# Changing a nanobody against a bacterial DUF309 domain-containing protein

A proline sits in a loop just past a short strand on this target, a bacterial DUF309 domain-containing protein, with helices forming most of the remaining site. The structures and outcomes here are all computational predictions, not experimental measurements.

Target: MKKRTKTEVKIRNILSDILLTSIKASMSYSILHSLKVLCERILCTGKVDVRDIQECIDWKSVSRDSCFLSLFCVSPEGMVELREEFKGYGSYICSRVKSYWGFLSKELSADKGFLVDELKKGILLFNSGFYFECHEFLEDLWKRSEGREKEFLKGLIHACVAFYHLEYENYEGALGYLNRSYNNLKGFIPVFWGIDVKDFTRGLLNCVEVLRGSYVKERLVIPKLKVIS

Starting nanobody: QVQLAESGGGLVQAGGSLRLSCAASGRNFDILVMGWFRQAPGKERDFVAGIIVKDGIKYYADSVKGRFTITRDNYKNTLYLQMDSLKPEDTAVYYCKGIAVDLVTGKLELVWGQGTLVTVSS

Structure prediction before any mutation:
């Protein structure tokens, strides 16, 4: 089991807010792009002169952004740097921000048929491997849902949590949540909300079998959420 | 544009005190950081103290810690430097520096005041 530091958890929470804010409100991507540029420049030397990045950054938006203010500061000498608390985590932050930019610019682009349906945004987050972020996104949707939709979303949320635990090699935690997800979803087989539930739940059961200590040549395969048109 | 004007410099005996002021004026800007720098004769301009406007975090050069206090009046956009227990080594021209966002262009501006002379006699 890989252990997360308290600082890594704090960074994760700040960064997930950037992604979720960007996709929920259909906002301009300029803040996330600016953060990507900052991270790339700071990665080498720990700081960058604001004059060297002036044309790459929308400072009006960035200077007021809560995620920027949480992670970075502008020093009296005119340098942008990570706040002292987060120094040493530059590579982690940069990697996450670049992944989020790739997701927004290539998978969820407003210019390339941006998804309007909130469920489809959750599906895309899951299929892109953003399990922590997906679980937060779906919880927000779950709170506003009722009836069968609420139970279905709970099943998806449990799958997100399972695969998040798997990323940290918490196999016992992952197994527990996979079983909860299956139990929530089995009543929605074969299709619910346009999603192939039969295929997904089969994938969940295959993961359960692998994690119960069966020796299998193949790596564990995380199922995708498939939309039936 | 933002403009900075320092005041409060003068001659003081060692062990004495002075209070410097820096007034920020202009339209359509947000100040991110303000600070004081000083330049002694024949020396480079050195950092003295700074404040991050949003959260109030303060920075001090080691040579002035415990003797100098930086504060800011949010309503007047005025930066202050209280200098206590002054030493002859503190003799310099003191400059106010601001880093501001121009709200019309979206660009950062680095702005300096004209400076105010502080002389500490022994």
């Amino acid at each position: 089991m890989k252990k997360r530091t308290k600082t890594e958890v704090k960074i994760r929470n700040i960064l997930s807010d950037i992604l979720l804010t960007s996709i929920k409100a259909s906002m301009s991507y300029s803040i996330l792009h600016s953060l990507k540029v900052l991270c790339e420049r700071i990665l080498c030397t720990g700081k960058v002169d604001v004059r060297d990045i002036q044309e790459c950054i929308d400072w009006k938006s960035v200077s007021r952004d809560s995620c920027f203010l949480s992670l970075f500061c502008v020093s009296p000498e005119g340098m942008v740097e990570l706040r002292e608390e987060f120094k040493g985590y530059g590579s982690y932050i940069c990697s996450r921000v670049k992944s989020y930019w790739g997701f927004l610019s290539k998978e969820l682009s407003a210019d390339k048929g941006f998804l309007v349906d909130e469920l489809k945004k959750g599906i895309l987050l899951f299929n892109s491997g953003f399990y922590f972020e997906c679980h937060e996104f779906l919880e927000d949707l779950w709170k506003r849902s009722e009836g069968r939709e609420k139970e279905f979303l709970k099943g998806l949320i449990h799958a997100c949590v399972a695969f998040y635990h798997l990323e940290y090699e918490n196999y016992e935690g992952a197994l527990g949540y996979l079983n909860r997800s299956y139990n929530n979803l089995k009543g929605f087989i074969p299709v619910f909300w346009g999603i192939d539930v039969k295929d997904f739940t089969r994938g969940l059961l295959n993961c359960v079998e692998v994690l119960r200590g069966s020796y299998v040549k193949e790596r564990l395969v995380i199922p995708k959420l498939k939309v039936i048109s | 544009q933002v403009q900075l004007a320092e005041s409060g410099g003068g001659l003081v005996q060692a062990g004495g005190s002075l209070r410097l002021s820096c007034a920020a004026s202009g339209r359509n800007f947000d100040i991110l950081v303000m600070g004081w720098f000083r330049q002694a004769p024949g020396k480079e301009r050195d950092f003295v103290a700074g404040i991050i406007v949003k959260d109030g975090i303060k920075y001090y050069a080691d040579s002035v810690k415990g003797r100098f206090t930086i504060t800011r009046d949010n309503y007047k956009n005025t930066l202050y430097l209280q200098m206590d227990s002054l030493k002859p080594e503190d003799t310099a021209v003191y400059y106010c520096k601001g880093i501001a966002v121009d709200l019309v262009t979206g660009k950062l501006e680095l702005v300096w005041g004209q400076g105010t002379l502080v002389t500490v006699s022994s």

Numbering runs sequentially along each chain, rather than by an antibody scheme. Each step altered the best design so far, initially the starting nanobody, and was compared with it.

Step 1. The changes were p.Asp30Ser in CDR1 and p.Leu103Phe and p.Leu110Ser in CDR3. Asp30 had formed a salt bridge with target Arg64, Leu103 a backbone hydrogen bond with target Lys60, and Leu110 a side-chain contact with target Arg51. Together the changes were predicted to impair binding severely, and they were dropped. No reliable pose emerged, though the two serines plausibly cost a charge pair and nonpolar packing.

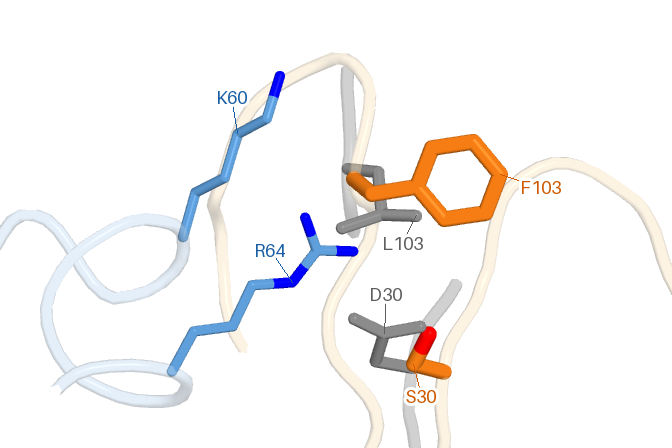
The changes p.Leu103Phe and p.Asp30Ser overlaid on the earlier pose by target Lys60 and Arg64, with old side chains gray, new ones orange and target residues blue. Dashes in these pictures mark polar contacts in a single prediction; only those that persist from model to model count as bonds in the text.

Step 2. Next came p.Tyr59Leu in CDR2, with p.Ile99Asn and p.Lys107Gln in CDR3. The old residues had rested against target Pro76, Val74 and Gln54, respectively. As a result of these changes, predicted affinity fell sharply, and they were discarded. The complex could not be modelled confidently. Polar asparagine may have suited the nonpolar valine poorly, but its effect was not isolated.

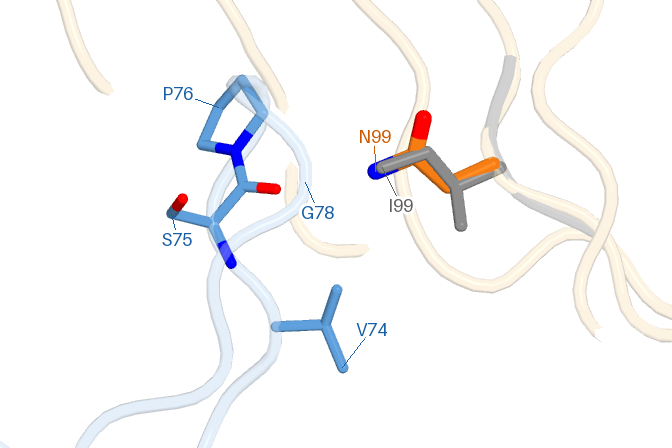
The change p.Ile99Asn overlaid on the earlier pose by target Val74, Ser75, Pro76 and Gly78.

Step 3. This step paired p.Leu32Lys in CDR1 with p.Leu110Phe. Leu32 had leaned on target Ser63, and Leu110 on target Arg51. Against the best design so far, computed binding was far worse, and neither change was kept. The nanobody's placement was uncertain. Lysine may have been unwelcome near the target's positive Lys60 and Arg64, leaving phenylalanine's own effect unknown.

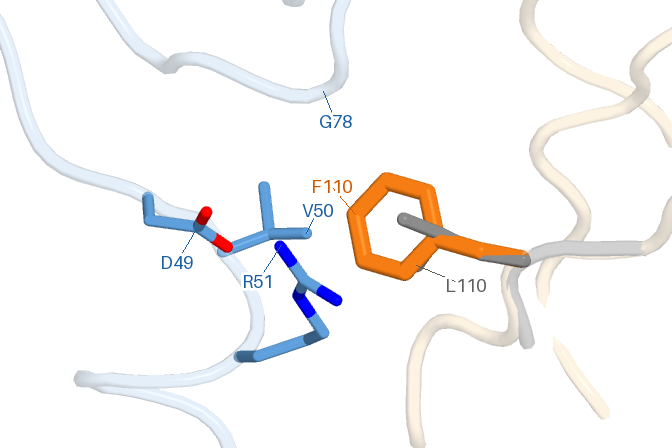
The change p.Leu110Phe overlaid on the earlier pose by target Asp49, Val50, Arg51 and Gly78.

Step 4. CDR3 received p.Lys107Thr, p.Leu108Tyr and p.Leu110Asn. Lys107 had touched target Gln54 and Leu110 target Arg51, while Leu108 had packed against target Val50 and Trp59 and hydrogen-bonded to Gln54 through its backbone. Swapping these in left a much weaker predicted binder, which was set aside. There was no dependable pose, but replacing both leucines may have disrupted a nonpolar patch.

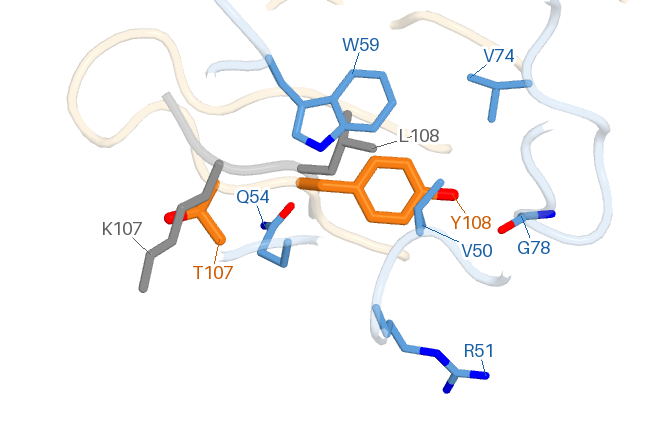
The changes p.Leu108Tyr and p.Lys107Thr overlaid on the earlier pose by target Val50, Gln54 and Trp59.

Step 5. Here p.Asp30Asn and p.Leu110Tyr accompanied p.Ile52Asp in CDR2. Asp30 had paired with target Arg64, Leu110 had met target Arg51, and Ile52 had only grazed target Cys73 and Val74. The trio was predicted to improve binding, and all were carried forward. Asn30 hydrogen-bonded to target Ser63, and Asp52 formed a salt bridge with target Arg83. Tyr110 lay against target Val50 and Arg51 and hydrogen-bonded to the backbone of target Glu77. These additions apparently outweighed the lost Arg64 bridge and looser packing at binder Ile99 and Lys107, although no single change could be credited.

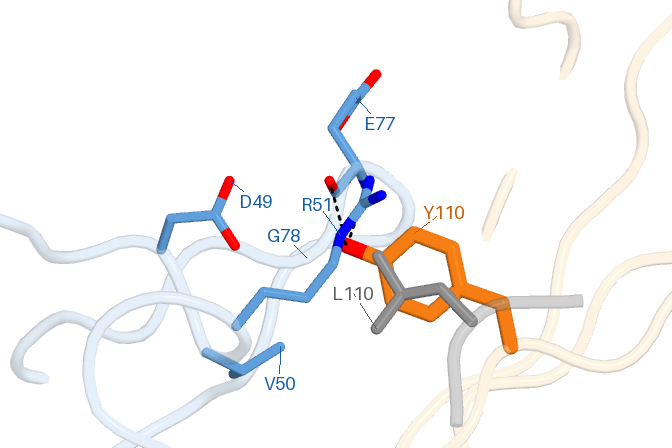
The change p.Leu110Tyr beside target Val50, Arg51 and Glu77.

Step 6. The changes were p.Asn28Asp in CDR1 and p.Lys107Arg. Asn28 had no lasting target contact, and Lys107 by now only brushed target Gln54. With this pair, predicted affinity increased, and both were retained. Arg107 packed against Gln54 and formed a salt bridge with target Glu55, while binder Ile99 regained target Val74. Asp28 made no steady contact, so arginine's broad, charged tip was the likelier contributor.

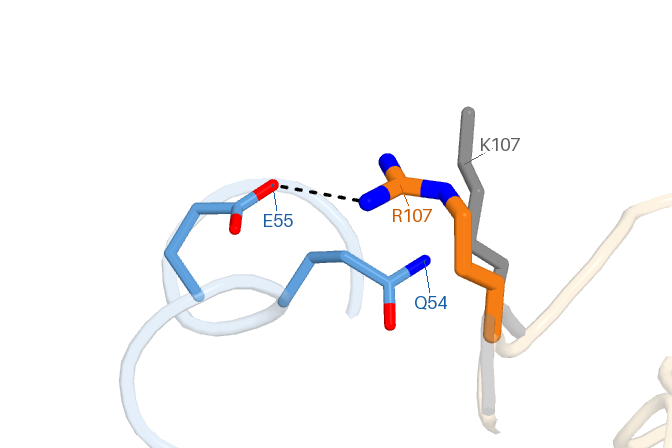
The change p.Lys107Arg beside target Gln54 and Glu55.

Step 7. The sole change was p.Tyr59Trp, at a tyrosine that now made only glancing contact with target Cys73. Modelled binding came out better than for the best design so far, and tryptophan stayed. It lay against target Ser75 and Pro76. Its larger ring system likely reached surface that tyrosine had left uncovered, and proline rings commonly pack well against aromatic faces.

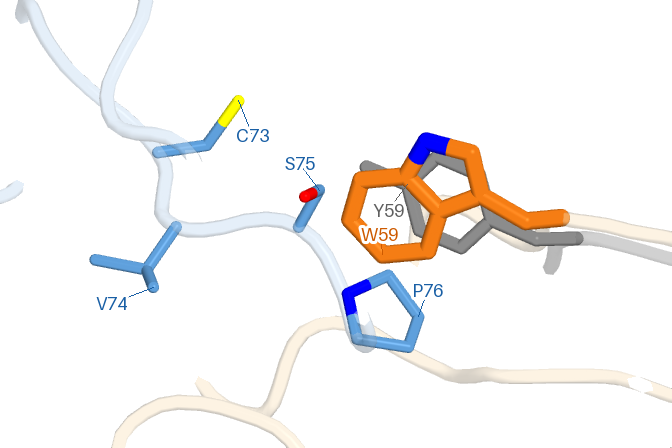
The change p.Tyr59Trp beside target Cys73, Val74, Ser75 and Pro76.

Step 8. In CDR2, p.Gly50Met replaced a glycine that had scarcely touched target Pro76. Introducing methionine gave a far weaker predicted binder, so glycine remained. No credible pose was found. Most likely there was too little room for a long side chain where the proline approached the nanobody.

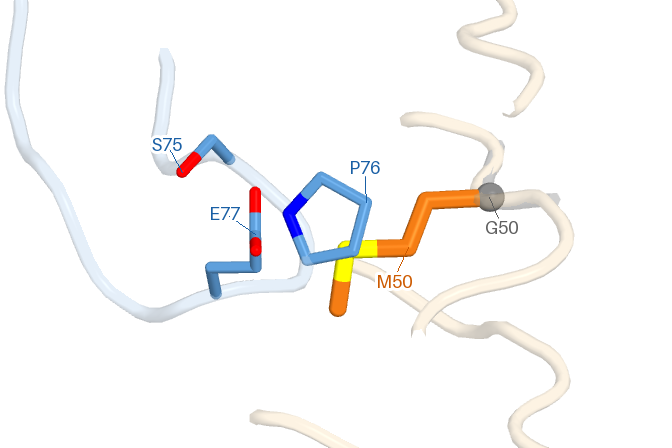
The change p.Gly50Met overlaid on the earlier pose by target Ser75, Pro76 and Glu77.

Step 9. This step combined p.Ile99Val, p.Gly106Ser and p.Arg107Val in CDR3. Ile99 had contacted target Val74, Gly106 had skimmed target Trp59 and Lys60, and Arg107 had engaged target Gln54 and Glu55. The combination was expected to weaken binding greatly and was dropped. Its pose was unreliable. Valine could not preserve the Glu55 salt bridge, and losing glycine may also have strained the loop.

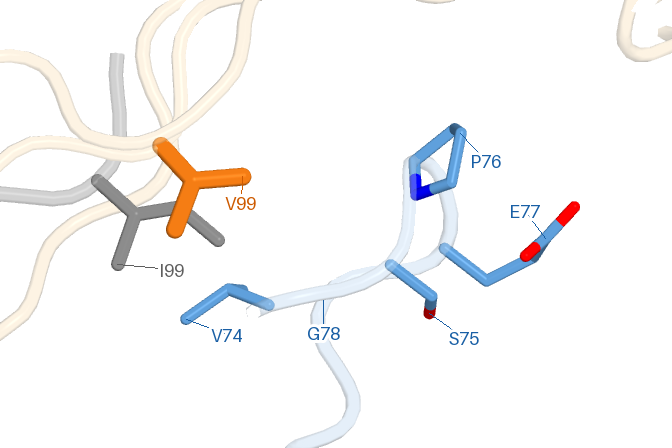
The change p.Ile99Val beside target Val74, Ser75 and Pro76.

Step 10. In CDR1, p.Val33Ser altered a valine that had nestled against target Val74, Ser75 and Pro76. After this change, predicted affinity roughly held, and valine was kept. Ser33 still touched Pro76 and hydrogen-bonded to the Val74 backbone, while binder Lys97 and Ile99 gained packing against Pro76. These gains seemingly offset the lost nonpolar contact.

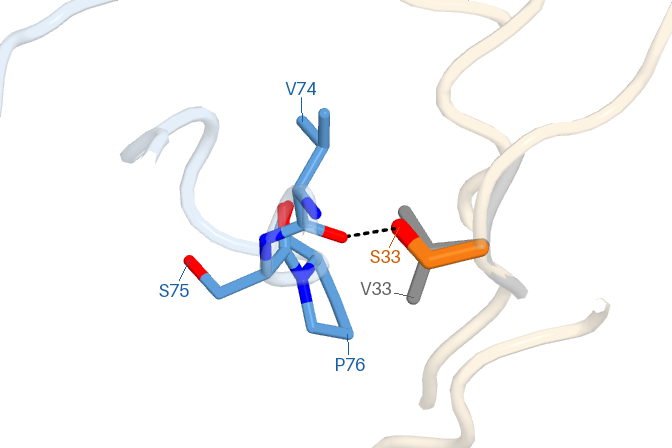
The change p.Val33Ser beside target Val74, Ser75 and Pro76.

Step 11. Next were p.Asp52Phe, p.Trp59Tyr and, in CDR3, p.Val101Ser. Asp52 had paired with target Arg83, binder Trp59 had covered target Ser75 and Pro76, and Val101 had touched the target's own Trp59 and Ser63. Relative to the best design so far, computed binding was much worse, and the set was discarded. No pose could be trusted. Reversing step 7 probably contributed, as may the loss of a charge pair and valine's packing.

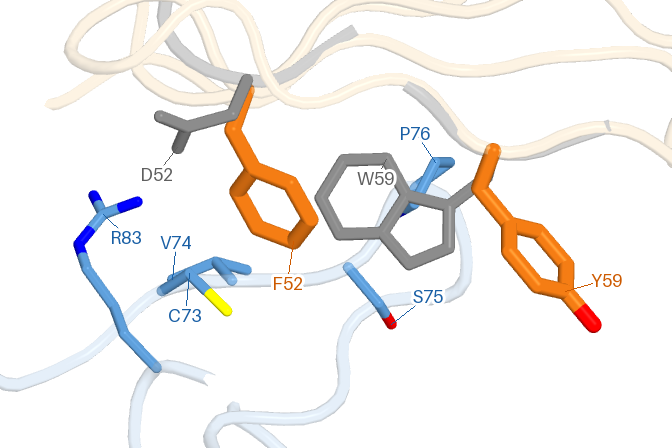
The changes p.Trp59Tyr and p.Asp52Phe overlaid on the earlier pose by target Ser75, Pro76 and Arg83.

Step 12. This time p.Leu103Phe came alone, at a leucine whose backbone had hydrogen-bonded to target Lys60. The swap left an about equally good predicted binder, and leucine stayed. Phe103 preserved that bond and added packing against target Lys60 and Arg64, to no evident benefit. The backbone seemed to matter more than the side chain here, which cast suspicion on step 1's serines, albeit in a different background.

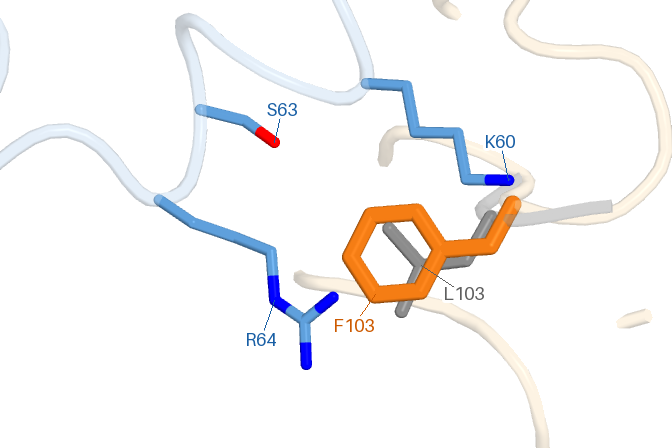
The change p.Leu103Phe beside target Lys60, Ser63 and Arg64.

Step 13. CDR3 took p.Ile99Ala, p.Gly106Asn and p.Arg107Tyr. Ile99 had met target Val74, Gly106 had lightly touched target Trp59 and Lys60, and Arg107 had contacted target Gln54 and Glu55. These changes were predicted to harm binding badly and were not adopted. The model gave no convincing placement. As in step 9, a smaller residue 99, a lost glycine and a lost charge were all possible causes.

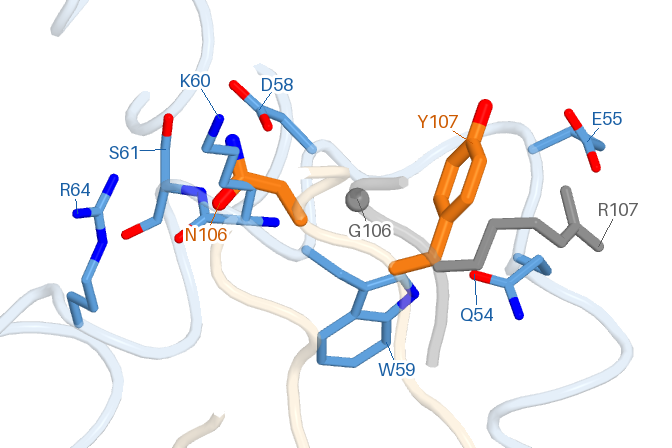
The changes p.Arg107Tyr and p.Gly106Asn overlaid on the earlier pose by target Gln54, Glu55, Trp59 and Lys60.

Step 14. The changes were p.Asp55Glu and p.Trp59Asn in CDR2 and p.Lys97Tyr in CDR3. Asp55 had formed a salt bridge with target Arg83, binder Trp59 had covered target Ser75 and Pro76, and Lys97 had hydrogen-bonded to the Pro76 backbone. Predicted affinity consequently dropped steeply, and none was kept. Binder Glu55 touched Arg83 without the bridge, and Asn59 had no steady contact, though Tyr97 kept the hydrogen bond and packed against Pro76. Binder Val33, Phe37 and Ile99 also lost contacts, suggesting a looser hold around the proline.

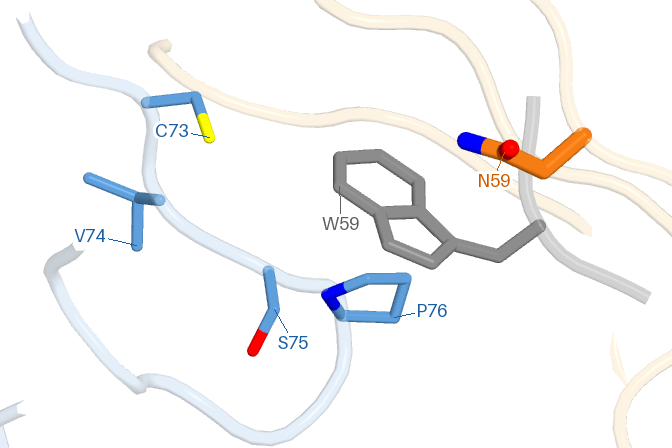
The change p.Trp59Asn beside target Cys73, Val74, Ser75 and Pro76.

Step 15. Here p.Leu32Tyr joined p.Tyr110Arg. Leu32 had contacted target Ser63 and Val74, while Tyr110 had packed against target Val50 and Arg51 and bonded to the backbone of target Glu77. Modelled binding was far below that of the best design so far, and both were dropped. The pose was unresolved. Arginine may have been repelled by Arg51, or tyrosine may have crowded position 32.

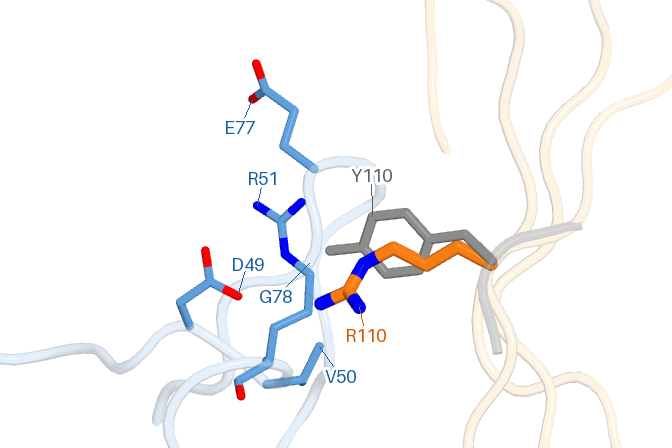
The change p.Tyr110Arg overlaid on the earlier pose by target Val50, Arg51 and Glu77.

Step 16. The change p.Arg107Glu reversed the charge of a residue that had packed against target Gln54 and paired with target Glu55. Swapping in glutamate left a weaker predicted binder, so arginine remained. Glu107 hardly reached Gln54, the salt bridge vanished, and binder Ile99 lost target Val74. Like charges probably repelled, supporting the reading of step 6.

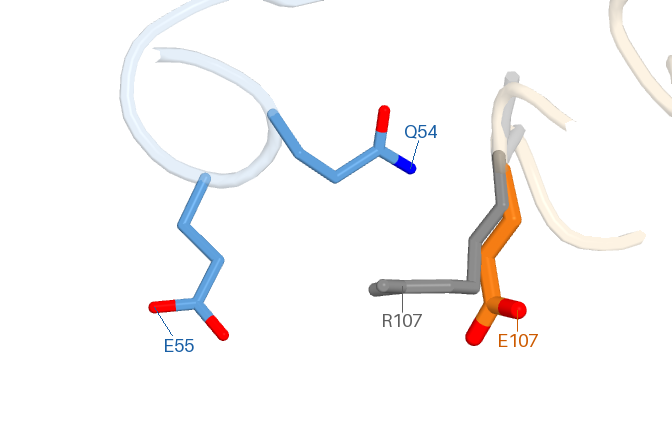
The change p.Arg107Glu beside target Gln54 and Glu55.

The best design overall came from step 7 and carried p.Asn28Asp, p.Asp30Asn, p.Ile52Asp, p.Tyr59Trp, p.Lys107Arg and p.Leu110Tyr. It was predicted to bind far better than the start, with a confidently modelled interface.

Final nanobody: QVQLAESGGGLVQAGGSLRLSCAASGRDFNILVMGWFRQAPGKERDFVAGIDVKDGIKWYADSVKGRFTITRDNYKNTLYLQMDSLKPEDTAVYYCKGIAVDLVTGRLEYVWGQGTLVTVSS

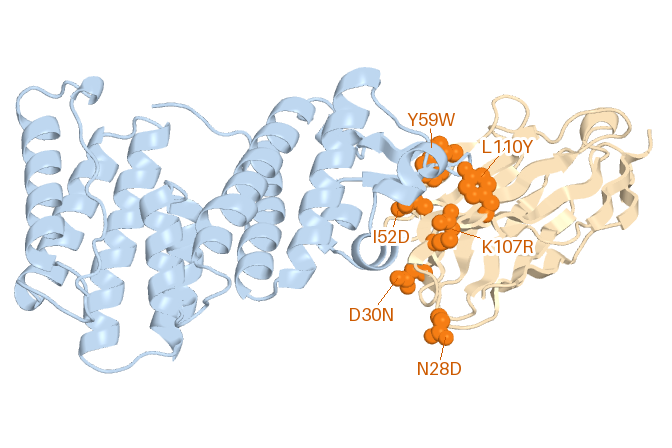
The whole final complex, with the target pale blue, the binder pale orange and side chains differing from the start as orange spheres.

The predictions favored enclosing target Val74, Ser75 and Pro76 with nonpolar side chains: tryptophan at binder position 59, supported by Leu32, Val33, Ile99 and framework Phe37 and Phe47, with glycine at 50. Binder Val101 and Leu108 covered target Trp59, and Tyr110 offered a ring to target Val50 and Arg51 and a hydrogen bond to the Glu77 backbone. The predictions also favored complementary charges, with aspartates at binder 52 and 55 facing target Arg83 and arginine at 107 facing target Glu55. Serine at binder 33 and phenylalanine at 103 were tolerated. The clearest things to avoid were bulk at binder 50 and negative charge at 107. Shrinking the nonpolar contacts or replacing binder Gly106 also looked unfavorable, though that evidence came mostly from changes made in groups.